# Mutating a minibinder against a DUF371 protein

The target is a DUF371 domain-containing protein from Candidatus Thorarchaeota.

Target sequence: MQRVQFNAYGHENVIGAHKTTVELTSEDHLTKQGTCIVGVCLDVTLNQLDSEIKKLALFSSTKIVLRMSVDGLTEEVTGTGSPGLTYTDSTGMVARTSTFECARTLMVNADKAASDLSREFVDRLKVNGAVIECELIYVTK

Starting binder sequence: QKRRLSKRELQELQKEYAGYARRYGPQLPSGFIRKIDDILEQAVIKGDAEAAKRALRELRRRIKAQ

In silico complex, binder last:
Amino acid sequence: MQRVQFNAYGHENVIGAHKTTVELTSEDHLTKQGTCIVGVCLDVTLNQLDSEIKKLALFSSTKIVLRMSVDGLTEEVTGTGSPGLTYTDSTGMVARTSTFECARTLMVNADKAASDLSREFVDRLKVNGAVIECELIYVTK
Amino acid sequence: QKRRLSKRELQELQKEYAGYARRYGPQLPSGFIRKIDDILEQAVIKGDAEAAKRALRELRRRIKAQ
């Protein structure tokens, strides 16, 4: 089991309505068109993760959990690794409910997209600078 | 009657996209890359190979315009 702790931050333009993905970005700007993005100014990017973490992500048997906490509310998004997860992007990390893979893909087969997060949790993300305490958890079999 | 690409052909399109995004992605606006990602993901979910090809053509055109 490997764990990575980091922060992201809320933004007034968070919508949290995308039906197949949920994303955190290192960029500091967000328009309302970015309905998958639930946090900005991400402290760590996929590219920066340790090589041991990147190796775990290559296995479909690895369970990957993104845990996000804001104002005492917690949401978890759980999916799996895949041989095609390169972890090469420097701006975004995306949990996908599908099996689509790109450089931003954190996990595939996720159990939640942005639209599946509780609306109370998402409402707390709509505050500029609200601290989102995040954790990635990699569970091997 | 549009011809659907096989699962293997869709995977090859996805692999081609990943190569372009890695090589040229730092030079492109992130909002544009997200748009292409969304179109490709939906095309893969629906098995719509023509939508996937159109998205790759749009990416290539944007790269040339740099």
């Amino acid at each position: 089991m490997q764990r990575v702790q980091f922060n992201a931050y809320g933004h007034e333009n968070v919508i949290g309505a995308h039906k197949t993905t949920v994303e955190l970005t290192s960029e500091d700007h967000l328009t309302k068109q970015g309905t998958c993005i639930v946090g900005v100014c991400l402290d760590v990017t996929l590219n920066q993760l340790d090589s041991e973490i990147k190796k775990l992500a290559l296995f479909s048997s690895t369970k990957i959990v993104l845990r996000m906490s804001v104002d005492g509310l917690t949401e978890e998004v759980t999916g799996t690794g895949s041989p095609g997860l390169t972890y090469t992007d420097s701006t975004g990390m995306v949990a996908r409910t599908s099996t689509f893979e790109c450089a931003r893909t954190l996990m595939v087969n996720a159990d939640k997209a942005a639209s599946d997060l509780s609306r109370e949790f998402v409402d707390r993300l709509k505050v500029n600078g609200a601290v989102i305490e995040c954790e990635l958890i990699y569970v091997t079999k | 009657q549009k011809r659907r690409l096989s699962k293997r052909e869709l995977q090859e399109l996805q692999k081609e996209y990943a190569g372009y995004a890695r090589r040229y992605g730092p030079q492109l606006p992130s909002g544009f890359i997200r748009k292409i990602d969304d179109i490709l993901e939906q095309a893969v979910i629906k098995g719509d190979a023509e939508a996937a090809k159109r998205a790759l053509r749009e990416l290539r055109r944007r790269i040339k315009a740099q």

All structures and binding effects described here are predicted by computation rather than measured in a laboratory.

## 1. Q14R, Y17A and L40I

The starting binder is the first template, meaning the best design so far. Its Gln14 and Tyr17 (helix 1) and Leu40 (helix 2) surround target Phe100, and Gln14 also hydrogen-bonds to the backbone of target Glu101. How do Q14R, Y17A and L40I alter the way the binder recognises the target?

Predicted recognition worsens greatly, and the template stays. No reliable binding arrangement emerges. Reshaping the cradle around Phe100 is a plausible cause, but no single mutation can be blamed.

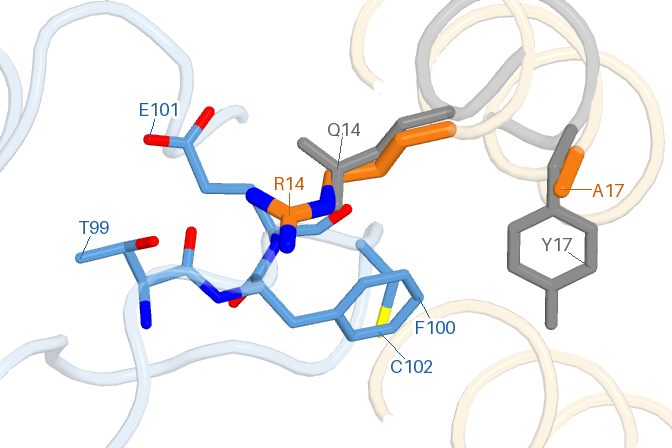
Q14R and Y17A are overlaid on the earlier pose, with old side chains gray, new ones orange, and target Thr99, Phe100, Glu101 and Cys102 blue. Only one of the repeated predictions is pictured each time, with dashes for its possible hydrogen bonds; the text counts only contacts that most of the models share.

## 2. R34Q

Binder Arg34, in helix 2, forms salt bridges with target Glu23 and Glu27 and rests against target Arg104 despite their like charges. Does the R34Q variant hold on to the target more tightly?

Seemingly not; its predicted grip loosens, and Arg34 stays. The variant's placement is uncertain. Neutral glutamine removes the repulsion from Arg104, but losing the attraction to the glutamates probably matters more.

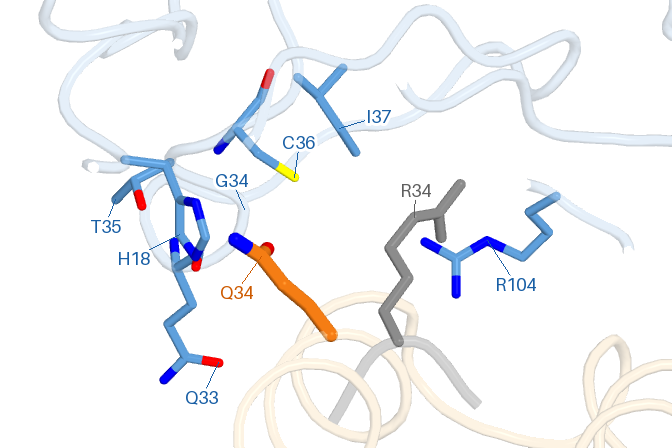
R34Q is shown with target residues including His18, Cys36, Ile37 and Arg104.

## 3. G31E

Binder Gly31, in helix 2, has no lasting contact with the target. Could G31E cost the binder some of its grip?

No, the predicted grip tightens, and this variant becomes the template. Glu31 makes no lasting contact here either, so contacts do not explain the gain. Glutamate favors a helix more than flexible glycine does, which may steady this stretch.

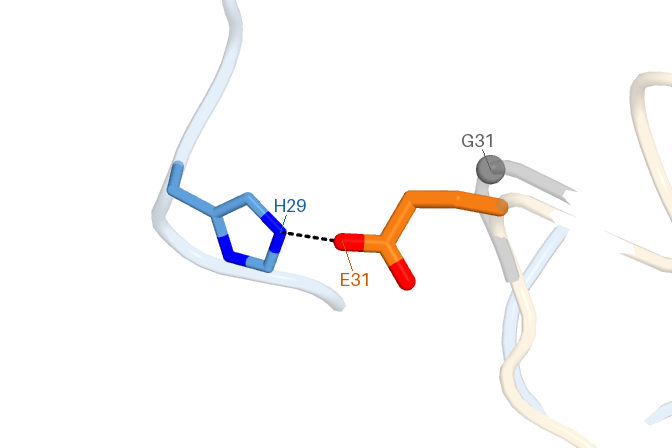
G31E is shown with target His29.

## 4. E41L

Binder Glu41, in helix 2, hydrogen-bonds to target Thr20 and Ser98, forms a salt bridge with target Arg96, and lies against target Ser98 and Phe100. How does E41L alter recognition of the target?

Recognition is predicted to worsen sharply, so Glu41 stays. The complex cannot be modelled with confidence. Leucine can pack, but its side chain offers neither charge nor hydrogen bonds, which probably leaves this polar patch unsatisfied.

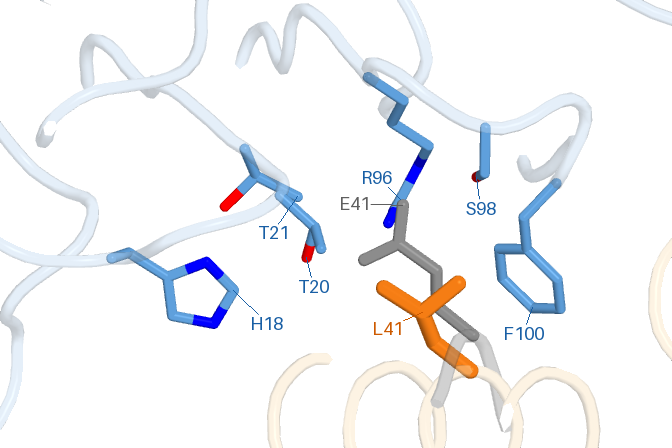
E41L is shown with target residues including Thr20, Arg96, Ser98 and Phe100.

## 5. Q14E, Y17F and I33N

Binder Gln14 touches target Phe100 and bonds to the Glu101 backbone, while binder Tyr17 lies against target Phe100 and Cys102. Binder Ile33, in helix 2, has no regular target partner. Does the variant with Q14E, Y17F and I33N hold on more tightly?

Seemingly not; its modelled grip loosens, and the template stays. Glu14 sits near the similarly charged target Glu101, Phe17 keeps no stable contact, and Asn33 only grazes target Arg104. Repulsion and lost packing may both contribute, though their effects cannot be separated.

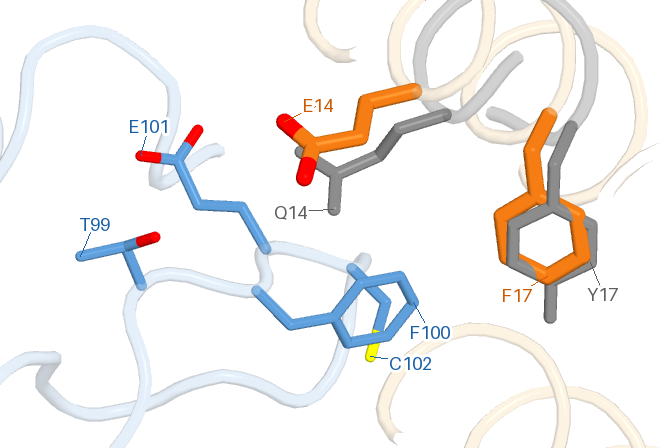
Q14E and Y17F are shown with target Thr99, Phe100, Glu101 and Cys102.

## 6. D37E

In the template, binder Asp37 of helix 2 sits against target Phe100, Cys102 and Arg104, forming a salt bridge with the last. Could D37E cost the binder some of its grip?

No, the computed grip tightens, and D37E joins the template. Glu37 pairs with target Arg96 as well as Arg104 and still touches Phe100 and Cys102. Aspartate also reaches Arg96 in the starting design, so the extra methylene may simply make that pairing easier to maintain.

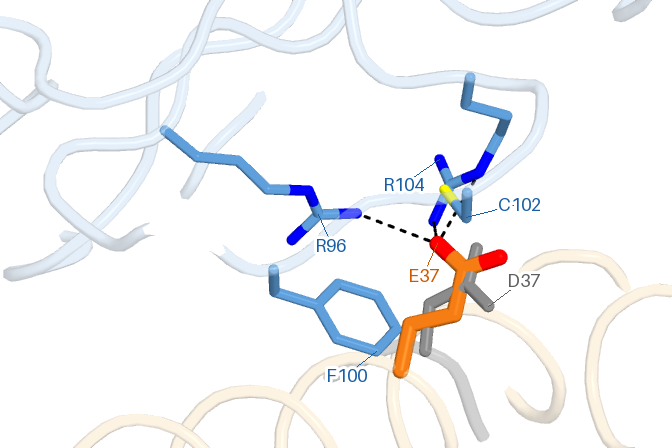
D37E is shown with target Arg96, Phe100, Cys102 and Arg104.

## 7. L40F, E41Q and V44I

Along binder helix 2, Leu40 touches target Phe100, Glu41 bonds to target Thr20, Ser98 and Arg96, and Val44 brushes target Thr99 and Phe100. How do L40F, E41Q and V44I alter recognition?

Predicted recognition becomes much worse, and none is kept. No dependable docking is found. Glutamine gives up the charge that pairs with Arg96, and the larger hydrophobic residues may crowd Phe100; either could contribute.

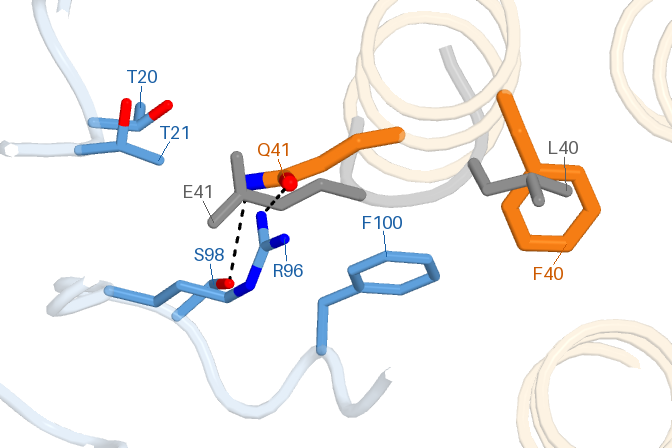
E41Q and L40F are shown with target Thr20, Thr21, Arg96, Ser98 and Phe100.

## 8. P29L

Binder Pro29 sits early in helix 2 and has no persistent target contact. Does the P29L variant hold on to the target more tightly?

Seemingly not; its predicted grip loosens greatly, and the template stays. Leu29 also lacks a target partner, while binder Tyr17 loses its packing against target Phe100. Proline restricts the backbone, so replacing it may shift how the helices of this template sit together.

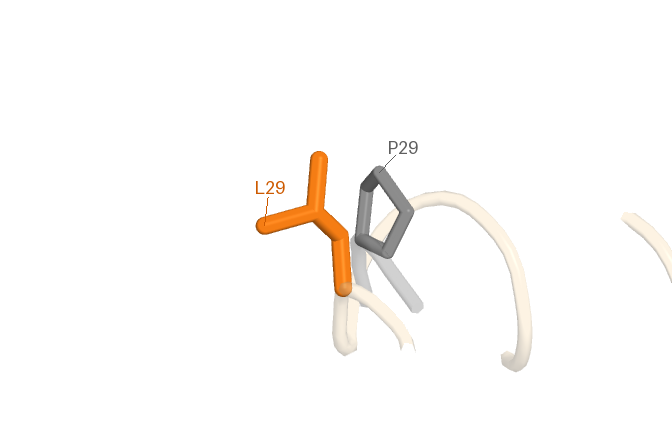
P29L is shown with no target residue close enough to draw.

## 9. L40R

Binder Leu40 presents a hydrophobic surface to the ring of target Phe100. Could L40R cost the binder some of its grip?

Yes, the modelled grip loosens severely, so Leu40 stays. Arg40 still touches Phe100, but binder Tyr17 loses that contact and binder Gln14 loses its hydrogen bond to the target Glu101 backbone. A long, charged side chain here appears to unsettle its neighbors.

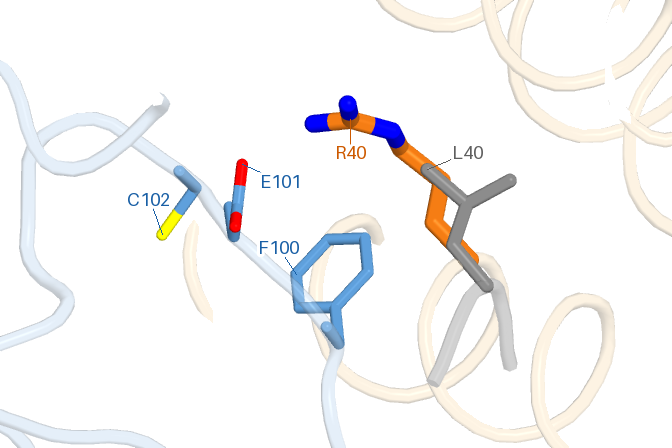
L40R is shown with target Phe100, Glu101 and Cys102.

## 10. E31Q, E41Y and V44T

Binder Glu31 now hydrogen-bonds to target Thr31. Binder Glu41 engages target Thr20, Arg96, Ser98 and Phe100, and binder Val44 skims target Thr99 and Phe100. How do E31Q, E41Y and V44T alter recognition?

Computed recognition worsens greatly, and the template stays. The binder has no well-defined position on the target. The result fits the other variants that remove the charge of Glu41, although the accompanying mutations may share responsibility.

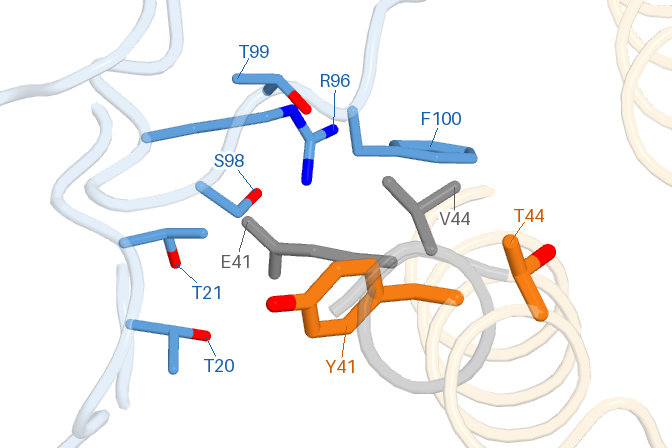
E41Y and V44T are shown with target residues including Thr20, Arg96, Ser98 and Phe100.

## 11. Q14Y, G25A and E58A

Binder Gln14 touches target Phe100 and bonds to the Glu101 backbone. Binder Gly25 (in a loop) and Glu58 (helix 3) have no consistent target contacts. Does the variant with Q14Y, G25A and E58A hold on more tightly?

Seemingly yes; predicted binding improves, and all three mutations enter the template. Tyr14 lies against target Phe100 and Glu101 and hydrogen-bonds to the target Thr99 backbone, while binder Tyr17 comes off Phe100. Neither alanine engages the target. The new ring may cover this target loop better, but indirect help from the alanines cannot be excluded.

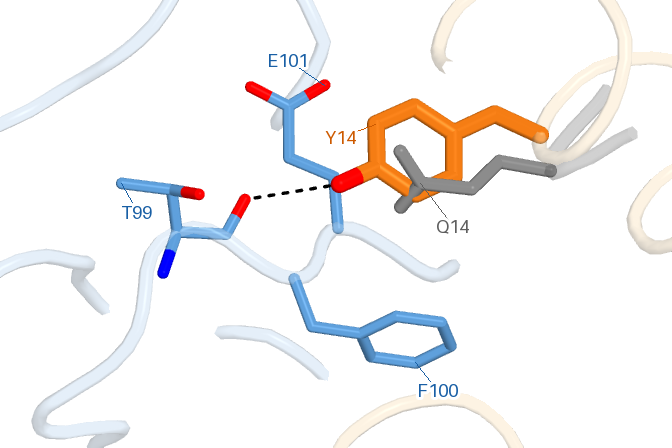
Q14Y is shown with target Thr99, Phe100 and Glu101.

## 12. R60K

Binder Arg60, in helix 3, makes no sustained contact with the target. Could R60K cost the binder some of its grip?

No, the predicted grip stays about as before, and the template keeps Arg60. Lys60 likewise finds no target partner. Preserving the charge at a position outside the interface probably changes little.

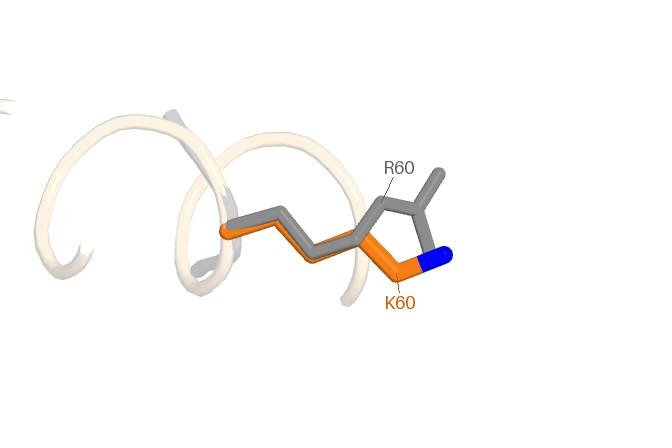
R60K is shown with no target residue near enough to draw.

## 13. E31F, L40E and Q42E

In binder helix 2, Glu31 hydrogen-bonds to target Thr31, Leu40 rests on target Phe100, and Gln42 hydrogen-bonds to target Thr20. How do E31F, L40E and Q42E alter recognition?

Predicted recognition deteriorates sharply, and none is carried forward. The binding arrangement is too uncertain to assign contacts. Burying a charge against Phe100 is a plausible cost, echoing L40R, but the altered hydrogen-bonding residues could matter too.

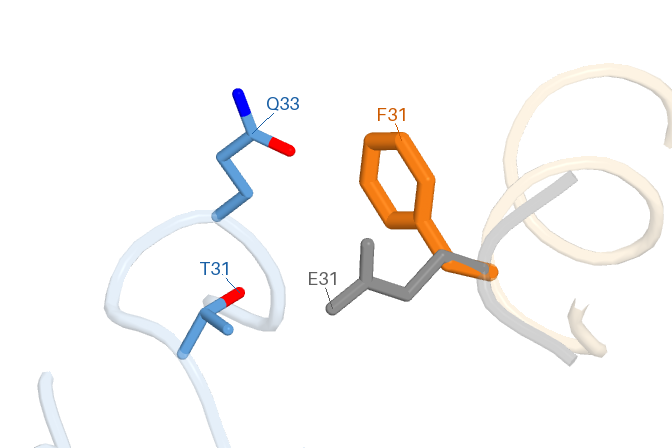
E31F is shown with target Thr31 and Gln33.

## 14. Y17L

Binder Tyr17 now only grazes target Cys102. Does the Y17L variant hold on to the target more tightly?

Seemingly not; its computed grip is much looser, and Tyr17 stays. Leu17 has no stable target contact. Binder Tyr14 trades target Thr99 and Glu101 for Cys102, and binder Gln42 loses its bond to target Thr20. Binder Gln11 and Lys15 gain hydrogen bonds to the backbones of target Glu101 and Gly84, respectively. Such widespread changes suggest that Tyr17 helps position helix 1.

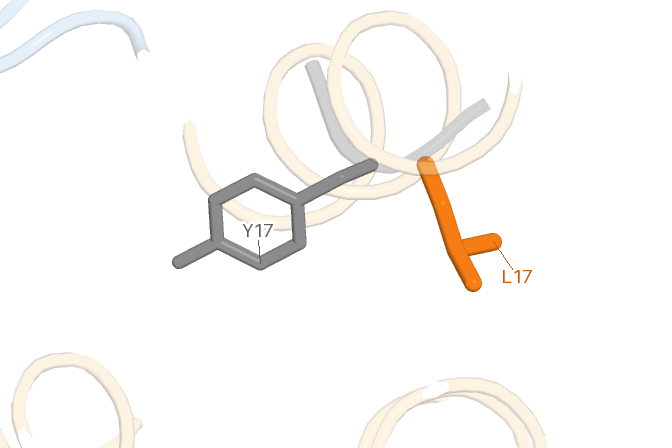
Y17L is shown with the old binder laid onto the new pose and no target residue close enough to draw.

## 15. E37K

Binder Glu37 pairs with target Arg96 and Arg104 and touches target Phe100 and Cys102. Could E37K cost the binder some of its grip?

Yes, the predicted grip loosens drastically, so Glu37 stays. No trustworthy placement emerges. Lysine would bring a positive charge beside the arginines, probably turning attraction into repulsion.

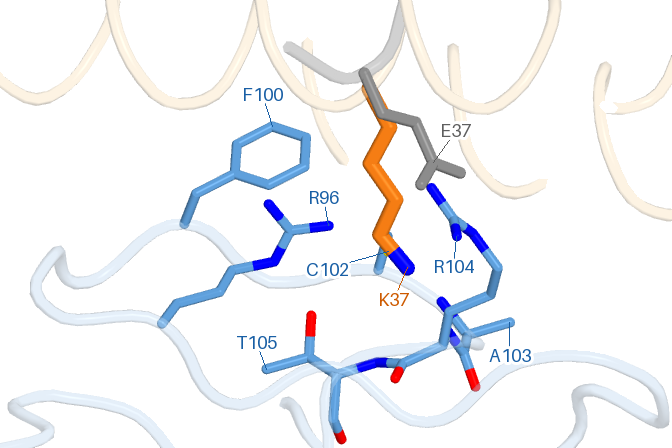
E37K is overlaid on the earlier pose, with target residues including Arg96, Phe100, Cys102 and Arg104.

## 16. Y17S

Binder Tyr17, in helix 1, has just its light touch on target Cys102. How does Y17S alter the way the binder recognises the target?

Modelled recognition worsens greatly, and the template stays. Ser17 has no lasting target partner, and binder Tyr14 again leaves target Thr99 and Glu101 for Cys102. Binder Gln11 now meets target Phe100, and binder Lys15 forms a salt bridge with target Glu101. Neither a small hydroxyl-bearing residue nor leucine seems able to replace tyrosine's structural support.

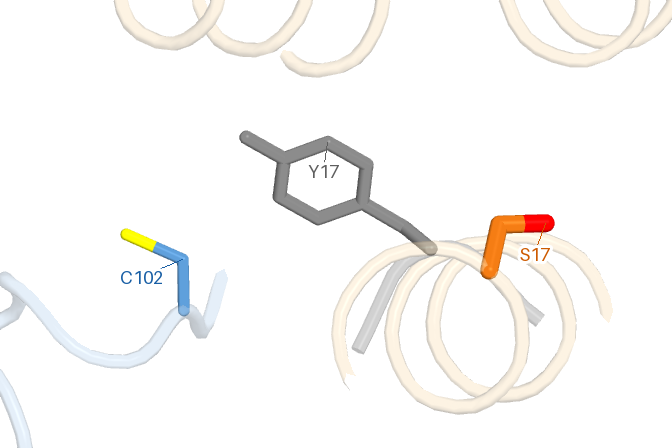
Y17S is shown with target Cys102.

## 17. V44F

Binder Val44, in helix 2, only just reaches target Thr99 and Phe100. Does the V44F variant hold on more tightly?

Seemingly not; its predicted grip loosens greatly, and Val44 stays. Despite its size, Phe44 makes no consistent target contact, and binder Tyr14 switches its hydrogen bond from the backbone of target Thr99 to that of Glu101. The ring may be too bulky to settle against this loop.

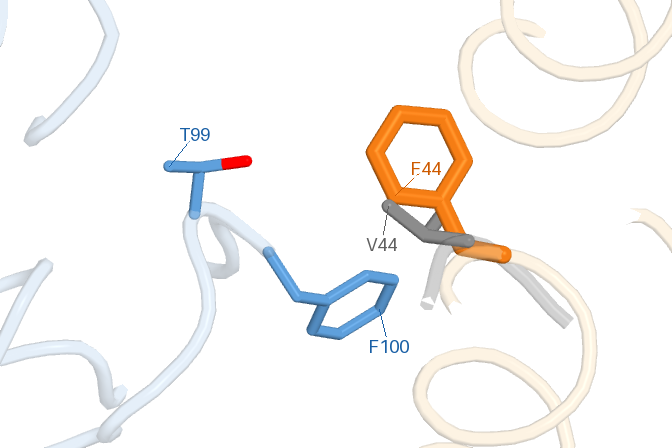
V44F is shown with target Thr99 and Phe100.

## 18. E37Q

Binder Glu37 combines salt bridges to target Arg96 and Arg104 with packing against target Phe100 and Cys102. Could E37Q cost the binder some of its grip?

Yes, the computed grip becomes far looser, and Glu37 stays. Gln37 retains the packing but lacks the salt bridges, and binder Tyr14 loses contact with target Glu101. Because glutamine closely matches glutamate in shape, the negative charge is probably what matters.

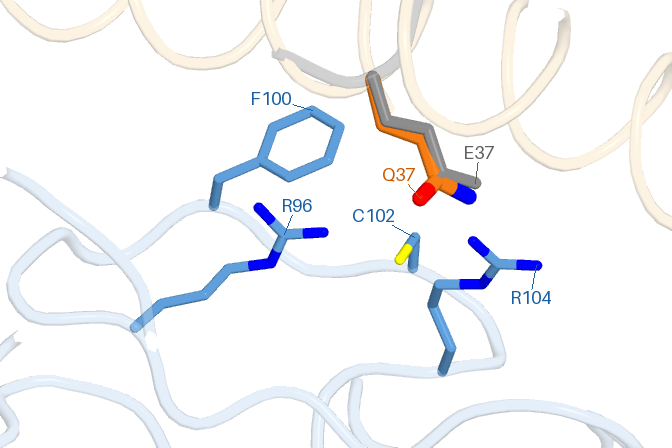
E37Q is shown with target Arg96, Phe100, Cys102 and Arg104.

## 19. P29L

Binder Pro29, early in helix 2, still has no persistent target contact. How does P29L alter the way the current template recognises the target?

Predicted recognition improves greatly, and the variant becomes the template. Leu29 itself has no regular target partner. Binder Val44 now packs against target Phe100, binder Tyr14 exchanges target Thr99 and Glu101 for Cys102, and binder Arg34 stops packing against target Glu23 while keeping the salt bridge.

The same mutation fares much worse in variant 8, before Q14Y, G25A and E58A. Those changes may let the binder benefit from a shift of its helices. Contacts alone do not settle the reason, since Tyr14 makes a similar exchange in the unfavorable Y17L and Y17S variants.

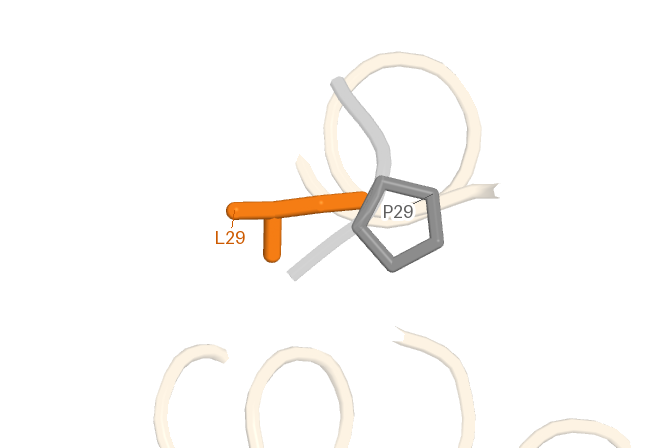
P29L is shown with no target residue within drawing distance.

## The final design and what the target wants

Variant 19 is the best design overall. It carries Q14Y, G25A, P29L, G31E, D37E and E58A, has a confidently modelled interface, and is predicted to bind far better than the starting design.

Final binder sequence: QKRRLSKRELQELYKEYAGYARRYAPQLLSEFIRKIEDILEQAVIKGDAEAAKRALRALRRRIKAQ

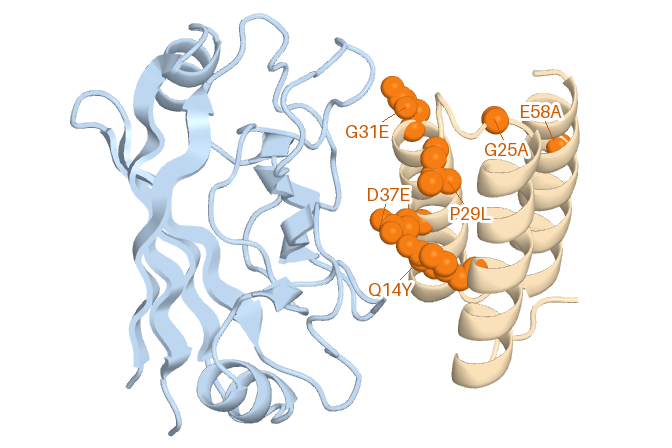
The whole final complex is shown with the target pale blue, the binder pale orange, and side chains that differ from the start as orange spheres.

The predictions favor matched charges along binder helix 2. Glutamate at 37 pairs with target Arg96 and Arg104, glutamate at 41 engages target Thr20, Arg96 and Ser98, and arginine at 34 meets target Glu23 and Glu27. Every variant that neutralises or reverses one of these charges fares worse.

Around target Phe100, they favor a fitted, uncharged surface made of binder Tyr14, Leu40 and Val44, with Tyr17 apparently supporting it. They argue against a charge at 40, a bulky ring at 44 and smaller residues at 17. Charges at 14 also look unhelpful, though these are tested only alongside other mutations.

The final model also has binder Lys7, Ser30, Asp38 and Ile45 meeting target Glu101, Glu27, His18 and Ser98, respectively, but no variant tests these positions. Finally, the predictions favor glutamate over glycine at binder position 31, and leucine at 29 only in the later template. Residues with little direct contact can change predicted binding considerably, so each mutation is best judged in the sequence that will carry it.